A minibinder for a Hyphomonas PaaI family thioesterase

A tryptophan on one of the target's helices marks this site, with the binder's first strand on one side of it and the binder's helix on the other. The target is a PaaI family thioesterase from Hyphomonas, possibly one domain of the full protein, and the binder is a 74-residue minibinder.

Target sequence: MRTGMWVLDRHCNGMGFLHGGMTCSFSDSALAWAVWSVTGKMSVTLKLTMEFMDIVREGTWLEAHPEVTLVDGDMVHVTAQLIKADGGIAARADAIFRTLRRKS

Starting design: DVEIALDKDDRLRVEVDDPGVTVEVTPRGASYEITLEKDGKTYRFTVDKDNPFFFVEVRDFLMFALNPDEFENQ

Co-folded model of the target and the binder:
């Protein structure tokens, strides 16, 4: 599973820096795909914690590198690093997802 | 396997590594239209480029379209 984005002007504040909210949306999507890859199940986010480690400018390529760290029943713990093209870390995310199952 | 990327030319690319699935992304001015075909069925979704939940919306659509049985049960 690979999730990447080129940071465009619409993603940025008036100073040309990526909005934290867009970073959260990008991260949440990538984390959920990792949960899907490991469990094969739909899921919902219960907790998302973001650490913003560097300012990200327009014209930056970001990749999300998620990793599931624990599966405990229907609770899944997952982390991600958001990596810039130069190898620098832009942010880290930690999350807990709850998997959903079919009723029958 | 799924790949989702927004490139420098403001083009959304979605690839699903499953020969039974085709995905097309069509730019529609301020939005993208995503069409997924699986098992003889077609699923369509349109997402605005400036939606702050853009990547979450795309993910949700793809997961539902790849697993339509989840809709039938809840």
């Amino acid at each position: 599973m690979r999730t990447g984005m080129w940071v465009l002007d619409r993603h940025c504040n008036g100073m040309g820096f990526l909005h934290g909210g867009m970073t959260c949306s990008f991260s949440d999507s990538a984390l959920a795909w990792a949960v899907w890859s490991v469990t094969g199940k739909m899921s919902v986010t219960l907790k998302l914690t973001m650490e913003f480690m560097d300012i990200v400018r327009e014209g930056t390529w970001l990749e999300a590198h998620p990793e599931v760290t624990l599966v405990d029943g229907d609770m899944v713990h997952v982390t991600a690093q958001l990596i810039k093209a130069d190898g620098g870390i832009a942010a880290r995310a930690d999350a807990i997802f709850r998997t959903l199952r079919r009723k029958s | 396997d799924v790949e989702i990327a927004l490139d420098k030319d403001d083009r959304l690319r979605v690839e699903v590594d499953d020969p039974g699935v085709t995905v097309e992304v069509t730019p529609r001015g301020a939005s993208y239209e995503i069409t997924l075909e699986k098992d003889g069925k077609t699923y369509r979704f349109t997402v605005d480029k400036d939606n702050p939940f853009f990547f979450v919306e795309v993910r949700d659509f793809l997961m539902f379209a790849l697993n339509p049985d989840e809709f039938e049960n809840q």

All structures and binding effects described here come from computational prediction, not from laboratory measurement.

That tryptophan is the target's Trp33. The binder's first strand pairs with the target's backbone at Arg2, Gly4 and Trp6, while its helix lies across the target from Met22 to Met42. Each variant changes the template, meaning the best design so far, and is compared with it.

Variant 1. The change is methionine 63 to aspartate, in the binder's helix, where the methionine rests against the target's Ala32, Trp33, Trp36 and Met42. It is predicted to destabilize the complex, and the starting design remains the template. No reliable binding pose emerges. A short, charged side chain probably cannot cover this nonpolar patch, and would be costly to strip of water.

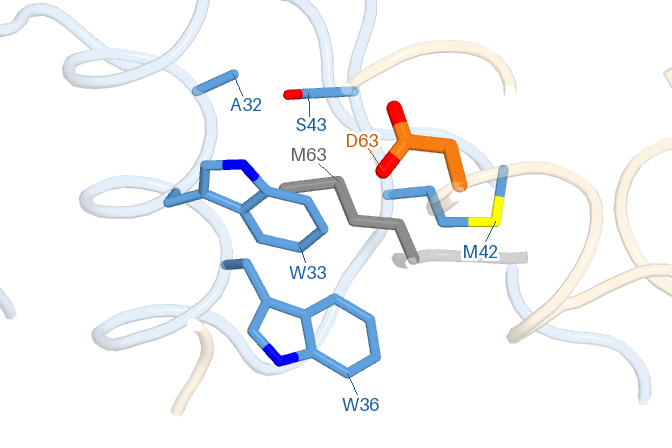
Methionine 63 to aspartate beside the target's Ala32, Trp33, Trp36 and Met42, with the old side chain gray, the new one orange and target residues blue. These views use one predicted model apiece and draw its polar contacts as dashes; the text counts only contacts that most of the models share.

Variant 2. This combines leucine 6 to phenylalanine, lysine 8 to leucine and asparagine 73 to glutamate. Leu6 pairs with the target's Gly4 and Trp6 backbone and touches its Met5, Lys8 leans on its Trp6, and Asn73 grazes its Lys103. The set is predicted to destabilize the complex severely and is dropped. The binder has no well-defined placement. A ring may fit poorly at position 6, but any of the three could be responsible.

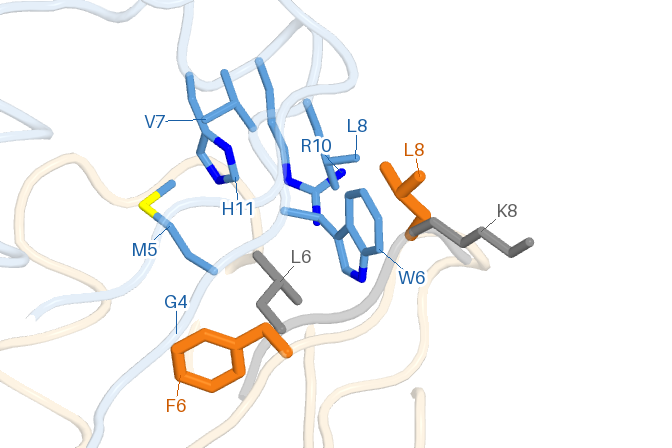
Leucine 6 to phenylalanine and lysine 8 to leucine, near the target's Gly4, Met5 and Trp6.

Variant 3. Isoleucine 4 to valine shortens a strand residue that hydrogen-bonds to the target's Arg2 and Gly4 backbone and touches Trp33. The change is predicted to stabilize the complex and enters the template. Val4 keeps the strand pairing but no longer reaches Trp33. Elsewhere, the binder's Leu66 meets the target's Trp36, and its Glu70 leaves Met42 and Arg102. The binder may settle a little differently, though these contacts do not clearly explain the gain.

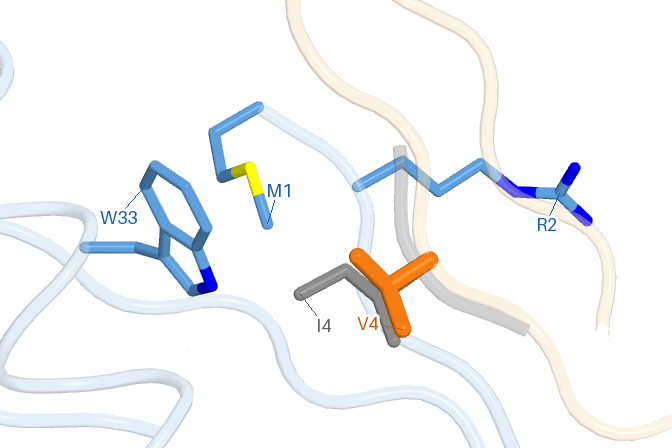
Isoleucine 4 to valine, with the target's Met1, Arg2 and Trp33.

Variant 4. Leucine 6 to lysine comes with phenylalanine 71 to tryptophan. Leu6 lies against the target's Met5, while Phe71, in the binder's tail, has no consistent partner. Together they are predicted to destabilize the complex greatly, so the template stands. The pose becomes uncertain. A charge beside the nonpolar Met5 is a plausible cause, although the tryptophan cannot be ruled out.

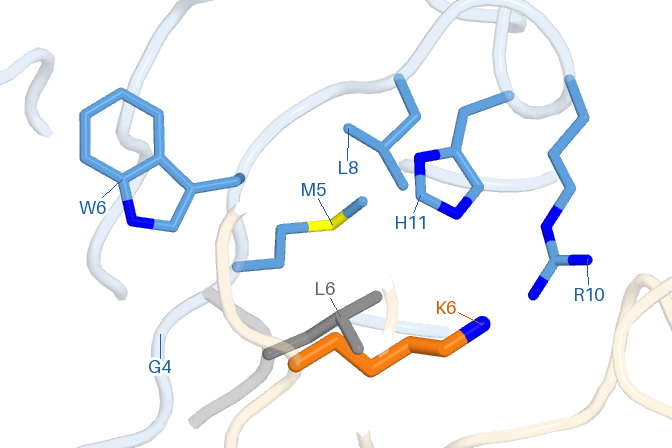
Leucine 6 to lysine, near the target's Gly4, Met5 and Trp6.

Variant 5. The change is arginine 59 to glutamine, in the binder's helix. The arginine forms a salt bridge with the target's Asp28, hydrogen-bonds to its backbone, and lies along Ser29, Ala32 and Trp33. Glutamine is predicted to destabilize the complex and is not kept. It retains only the Trp33 contact, and the binder also loses packing on the target's Arg2 and Trp36. Both the charge and the reach of arginine appear useful here.

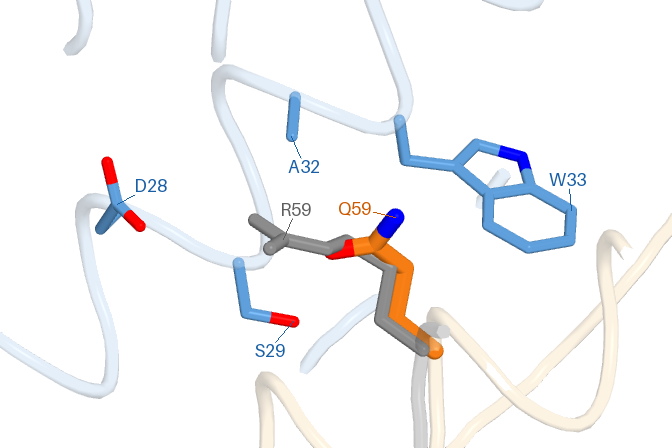
Arginine 59 to glutamine, with the target's Asp28, Ser29, Ala32 and Trp33.

Variant 6. This makes three changes: proline 52 to threonine, phenylalanine 55 to arginine and methionine 63 to glutamine. Pro52 makes a backbone hydrogen bond to the target's Ser25, Phe55 nestles among its Met5, Met22 and Phe26, and Met63 covers the patch around its Trp36. A large destabilization is predicted, and none is retained. No dependable pose is found, perhaps because two nonpolar patches receive polar side chains at once.

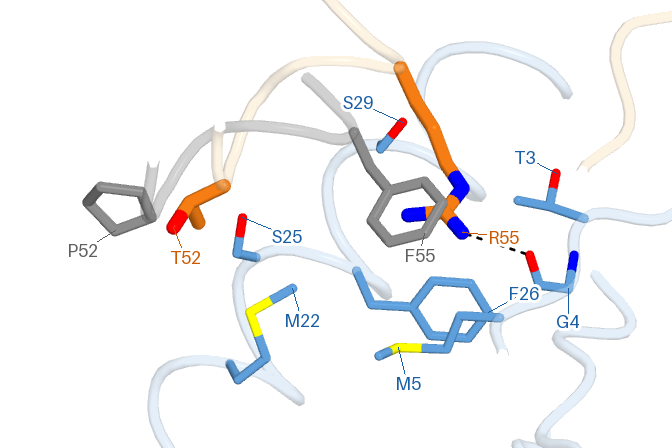
Phenylalanine 55 to arginine and proline 52 to threonine, near the target's Met5, Met22, Ser25 and Phe26.

Variant 7. Valine 4 to isoleucine is paired with phenylalanine 71 to tyrosine. Val4 contributes only backbone pairing with the target's Arg2 and Gly4, and Phe71 has no lasting contact. Predicted stability is essentially unchanged, as is the template. Ile4 regains the target's Trp33, and Tyr71 reaches its Met42. Since valine was favored in variant 3, the two changes may offset each other.

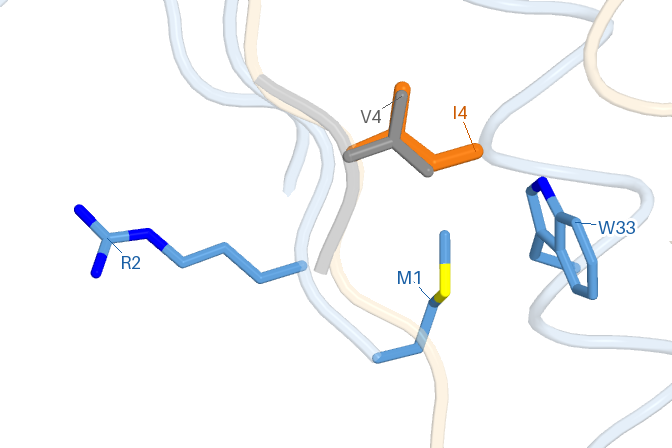
Valine 4 to isoleucine, with the target's Met1, Arg2 and Trp33.

Variant 8. The changes are valine 2 to methionine, lysine 49 to tyrosine and phenylalanine 55 to threonine. Val2 touches the target's Met1 and Trp33, Lys49 lies against its Arg10, and Phe55 occupies the pocket lined by its Met5, Met22 and Phe26. The combination is predicted to destabilize the complex sharply and is discarded. The model cannot place the binder with confidence. Threonine would likely leave the pocket underfilled, but its effect is not isolated.

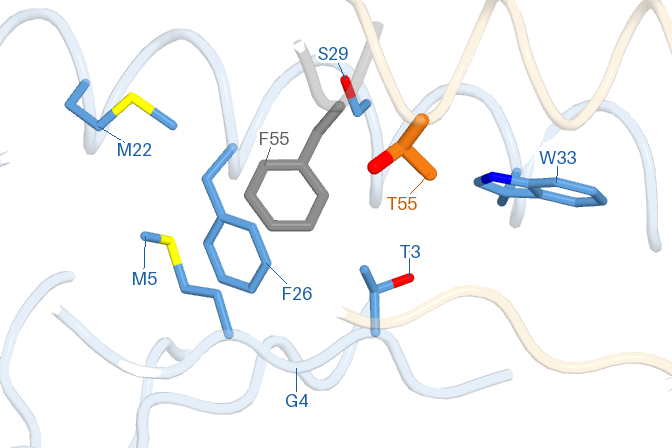
Phenylalanine 55 to threonine, among the target's Met5, Met22, Phe26 and Ser29.

Variant 9. Proline 52 to leucine accompanies phenylalanine 55 to tryptophan. Pro52 offers only its backbone hydrogen bond to the target's Ser25, while Phe55 sits in the pocket and hydrogen-bonds through its backbone to Ser29. The pair is predicted to stabilize the complex, and both join the template. Leu52 keeps its bond and adds packing on the target's Gly21 and Met22. Trp55 contacts Thr3, Met5 and Phe26, with hydrogen bonds to Ser25 and Ser29. The two seem to cover the pocket more fully, with leucine taking over Met22, though credit cannot be divided.

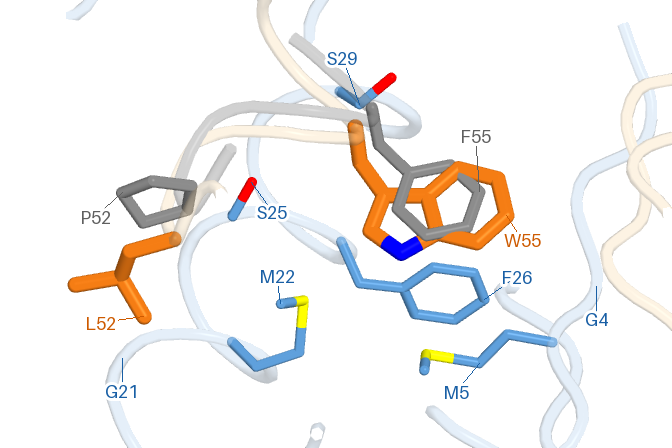
Phenylalanine 55 to tryptophan and proline 52 to leucine, with the target's Met5, Gly21, Met22, Ser25, Phe26 and Ser29.

Variant 10. Methionine 63 to leucine alters the residue covering the target's Ala32, Trp33, Trp36 and Met42. The predicted effect is neutral, and methionine stays. Leu63 holds all of these but Ala32, while the binder's Asp1 loses a hydrogen bond to the target's Met1. Nonpolar character seems to matter more here than exact shape.

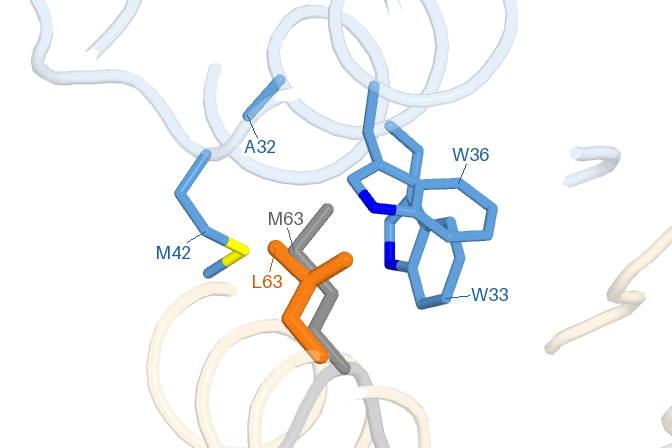
Methionine 63 to leucine, with the target's Ala32, Trp33, Trp36 and Met42.

Variant 11. This joins asparagine 51 to threonine with tryptophan 55 to valine. Asn51 only brushes the target's Met22, whereas Trp55 spans its Thr3, Met5 and Phe26. The complex is predicted to be strongly destabilized, and the template is kept. No convincing pose remains. Given how little Asn51 touches, loss of the ring is the likelier cause, which suggests that a small nonpolar side chain is not enough for this pocket.

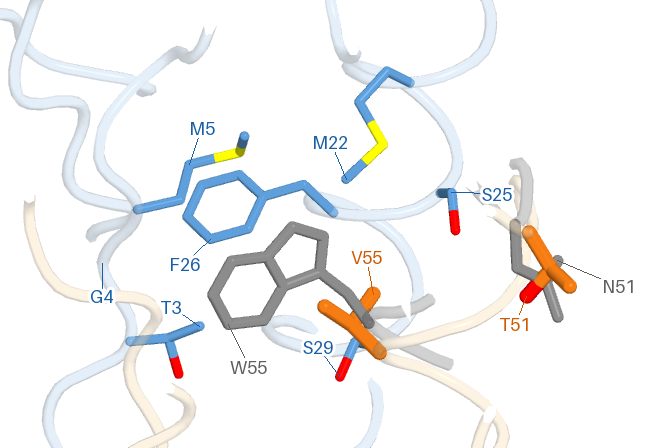
Tryptophan 55 to valine and asparagine 51 to threonine, near the target's Thr3, Met5, Met22 and Phe26.

Variant 12. The changes are alanine 5 to isoleucine, in the first strand, and aspartate 50 to glutamate, in a loop. Ala5 scarcely reaches the target's Gly4 and Trp61, and Asp50 is at the edge of contact with its Arg10. They are predicted to stabilize the complex and are carried forward. Ile5 packs against the target's Arg2, Gly4 and Trp61, and Glu50 against its Arg10, without an assigned salt bridge. Longer side chains apparently close gaps, and either or both may help.

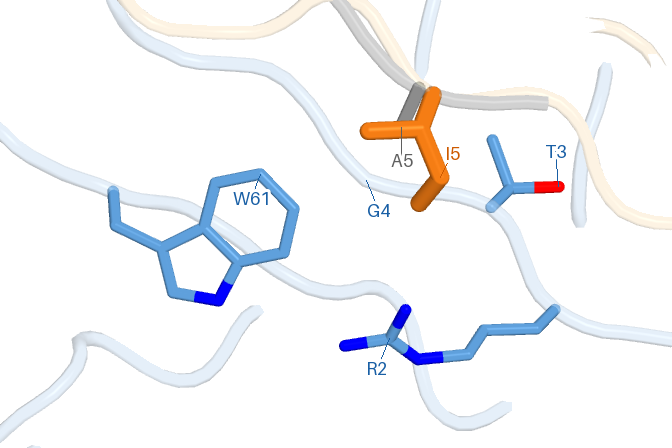
Alanine 5 to isoleucine, with the target's Arg2, Thr3, Gly4 and Trp61.

Variant 13. Leucine 6 to valine is combined with leucine 66 to lysine. In the current template, Leu6 touches the target's Met5 and Leu66 its Trp36. The prediction is a heavily destabilized complex, so both leucines stay. Val6 preserves the strand pairing but loses Met5, and Lys66 hardly meets Trp36. The binder's Tyr32 gains a hydrogen bond to the target's Arg10, but lost nonpolar packing at both sites probably outweighs it.

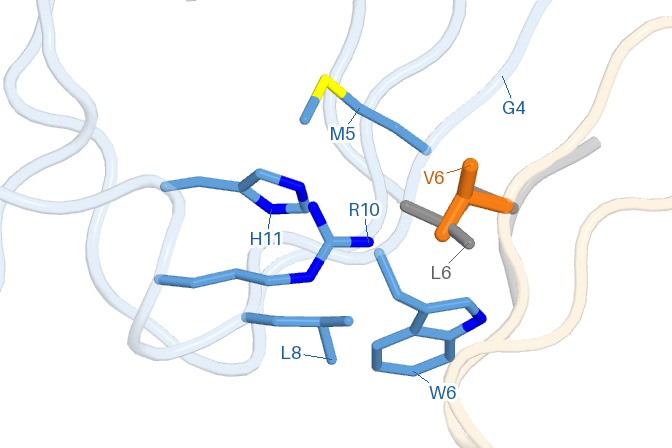
Leucine 6 to valine, near the target's Gly4, Met5 and Trp6.

Variant 14. This brings together isoleucine 5 to leucine, asparagine 67 to methionine and phenylalanine 71 to tyrosine. Ile5 lies on the target's Arg2, Gly4 and Trp61, Asn67 on its Trp36, and Phe71 by now on its Met42. The three are predicted to stabilize the complex and form the new template. Leu5 adds the target's Thr3, Met67 adds Gly40, and Tyr71 adds Leu100 and Arg102. The binder's Asp69 also forms a salt bridge with Arg102, and its Glu70 pairs with the backbone of Lys103. A better anchored tail may explain the gain, but no single change can be credited.

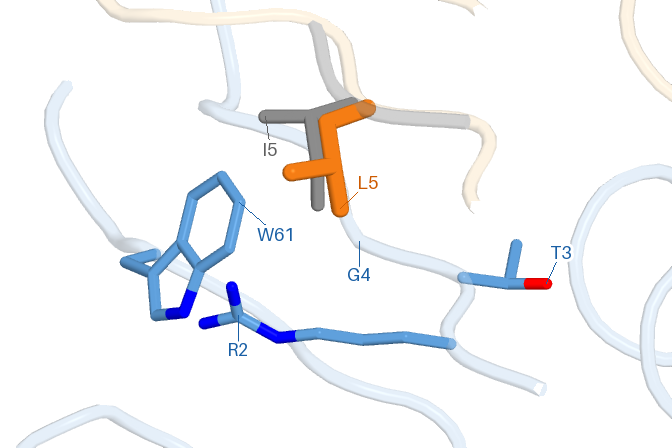
Isoleucine 5 to leucine, with the target's Arg2, Thr3, Gly4 and Trp61.

Variant 15. Lysine 8 to arginine changes a loop residue that leans on the target's Trp6. It is predicted to leave stability about where it was, and lysine is retained. Arg8 makes the same contact, with minor shifts in the binder's tail. Either long, positive side chain can apparently lie against this ring.

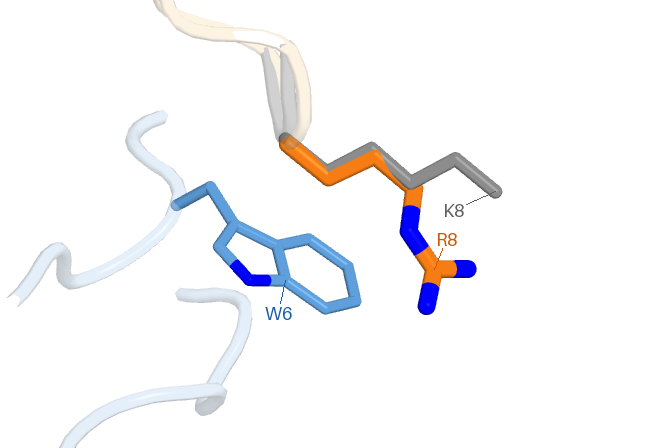
Lysine 8 to arginine, beside the target's Trp6.

Variant 16. Leucine 6 to isoleucine comes with valine 14 to isoleucine. Leu6 pairs with the target's strand and touches its Met5, while Val14, in the binder's second strand, has no regular target contact. The pair is predicted to destabilize the complex and is set aside. Ile6 keeps those interactions and adds the target's His11, while Ile14 still makes no steady contact. The contacts do not account for the loss.

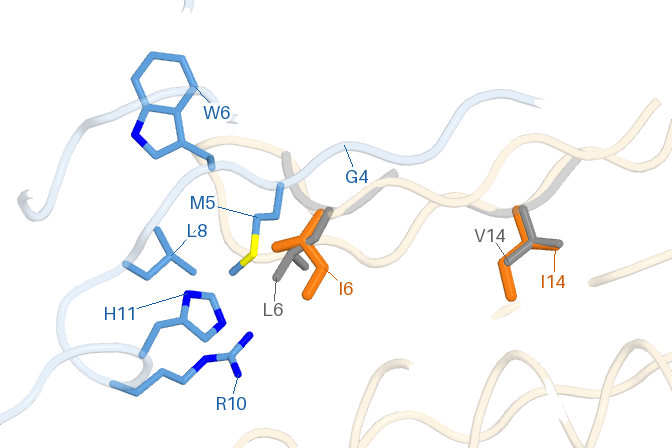
Leucine 6 to isoleucine and valine 14 to isoleucine, shown with the target's Gly4, Met5, Trp6 and His11.

Variant 17. Leucine 6 to isoleucine is now made alone, at the same position beside the target's Met5. It too is predicted to destabilize the complex, and leucine remains. The pairing and Met5 contact survive, and the binder even gains hydrogen bonds to the target's Arg10 and Ser25. This change is therefore sufficient for a loss. Branching next to the backbone, shared with valine, may fit poorly here, although the contacts do not show why.

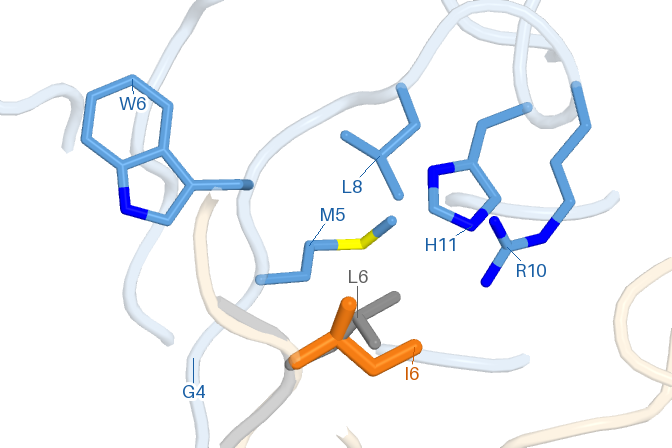
Leucine 6 to isoleucine, near the target's Gly4, Met5 and Trp6.

Variant 18. The change is methionine 63 to arginine, over the target's Ala32, Trp33, Trp36 and Met42. It is predicted to destabilize the complex drastically and is not adopted. Arg63 keeps Trp33 and Met42 but loses Ala32 and Trp36, and the binder's Glu72 loses a salt bridge with the target's Arg101. Alongside the aspartate and leucine results, this suggests that the patch disfavors charge of either sign.

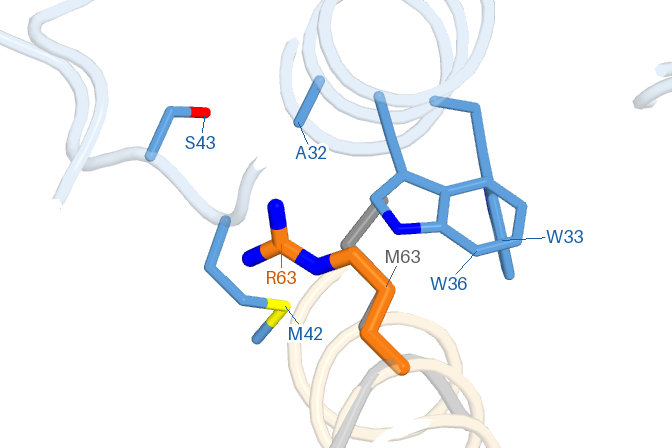
Methionine 63 to arginine, with the target's Ala32, Trp33, Trp36 and Met42.

The best design overall is variant 14, which carries Val4, Leu5, Glu50, Leu52, Trp55, Met67 and Tyr71. It is predicted to form a far more stable complex than the starting design, with a confidently modelled interface.

Final design: DVEVLLDKDDRLRVEVDDPGVTVEVTPRGASYEITLEKDGKTYRFTVDKENLFFWVEVRDFLMFALMPDEYENQ

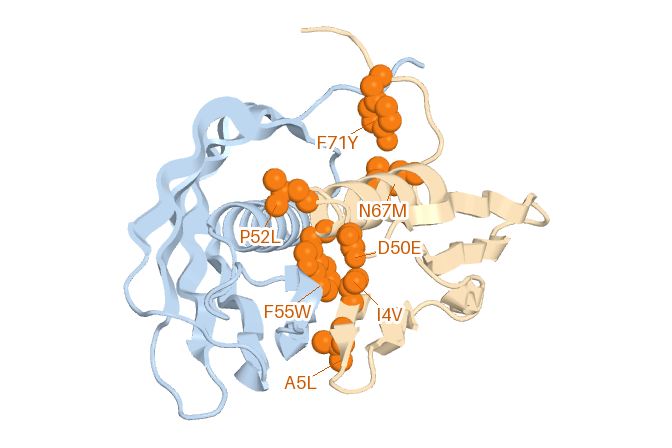
The whole final complex, with the target pale blue, the binder pale orange and side chains that differ from the start as orange spheres.

The predictions favor a binder strand paired with the target's Arg2, Gly4 and Trp6. Along it, they favor valine at position 4, a larger aliphatic residue at 5 reaching the target's Trp61, and leucine at 6 against its Met5. On the binder's helix, they favor a large aromatic at 55 for the Met5 and Phe26 pocket, arginine at 59 for Asp28, and methionine or leucine at 63 for Trp33, Trp36 and Met42. With less certainty, because the changes came in groups, they favor leucine at 52, glutamate at 50, nonpolar residues at 66 and 67, and tyrosine at 71 in an acidic tail facing the target's Arg101 to Lys103.

They argue most directly against a charge at binder position 63, glutamine at 59 and isoleucine at 6. Small or charged residues at 55, and the other replacements for Leu6, also look best avoided, although they were only tried alongside other changes.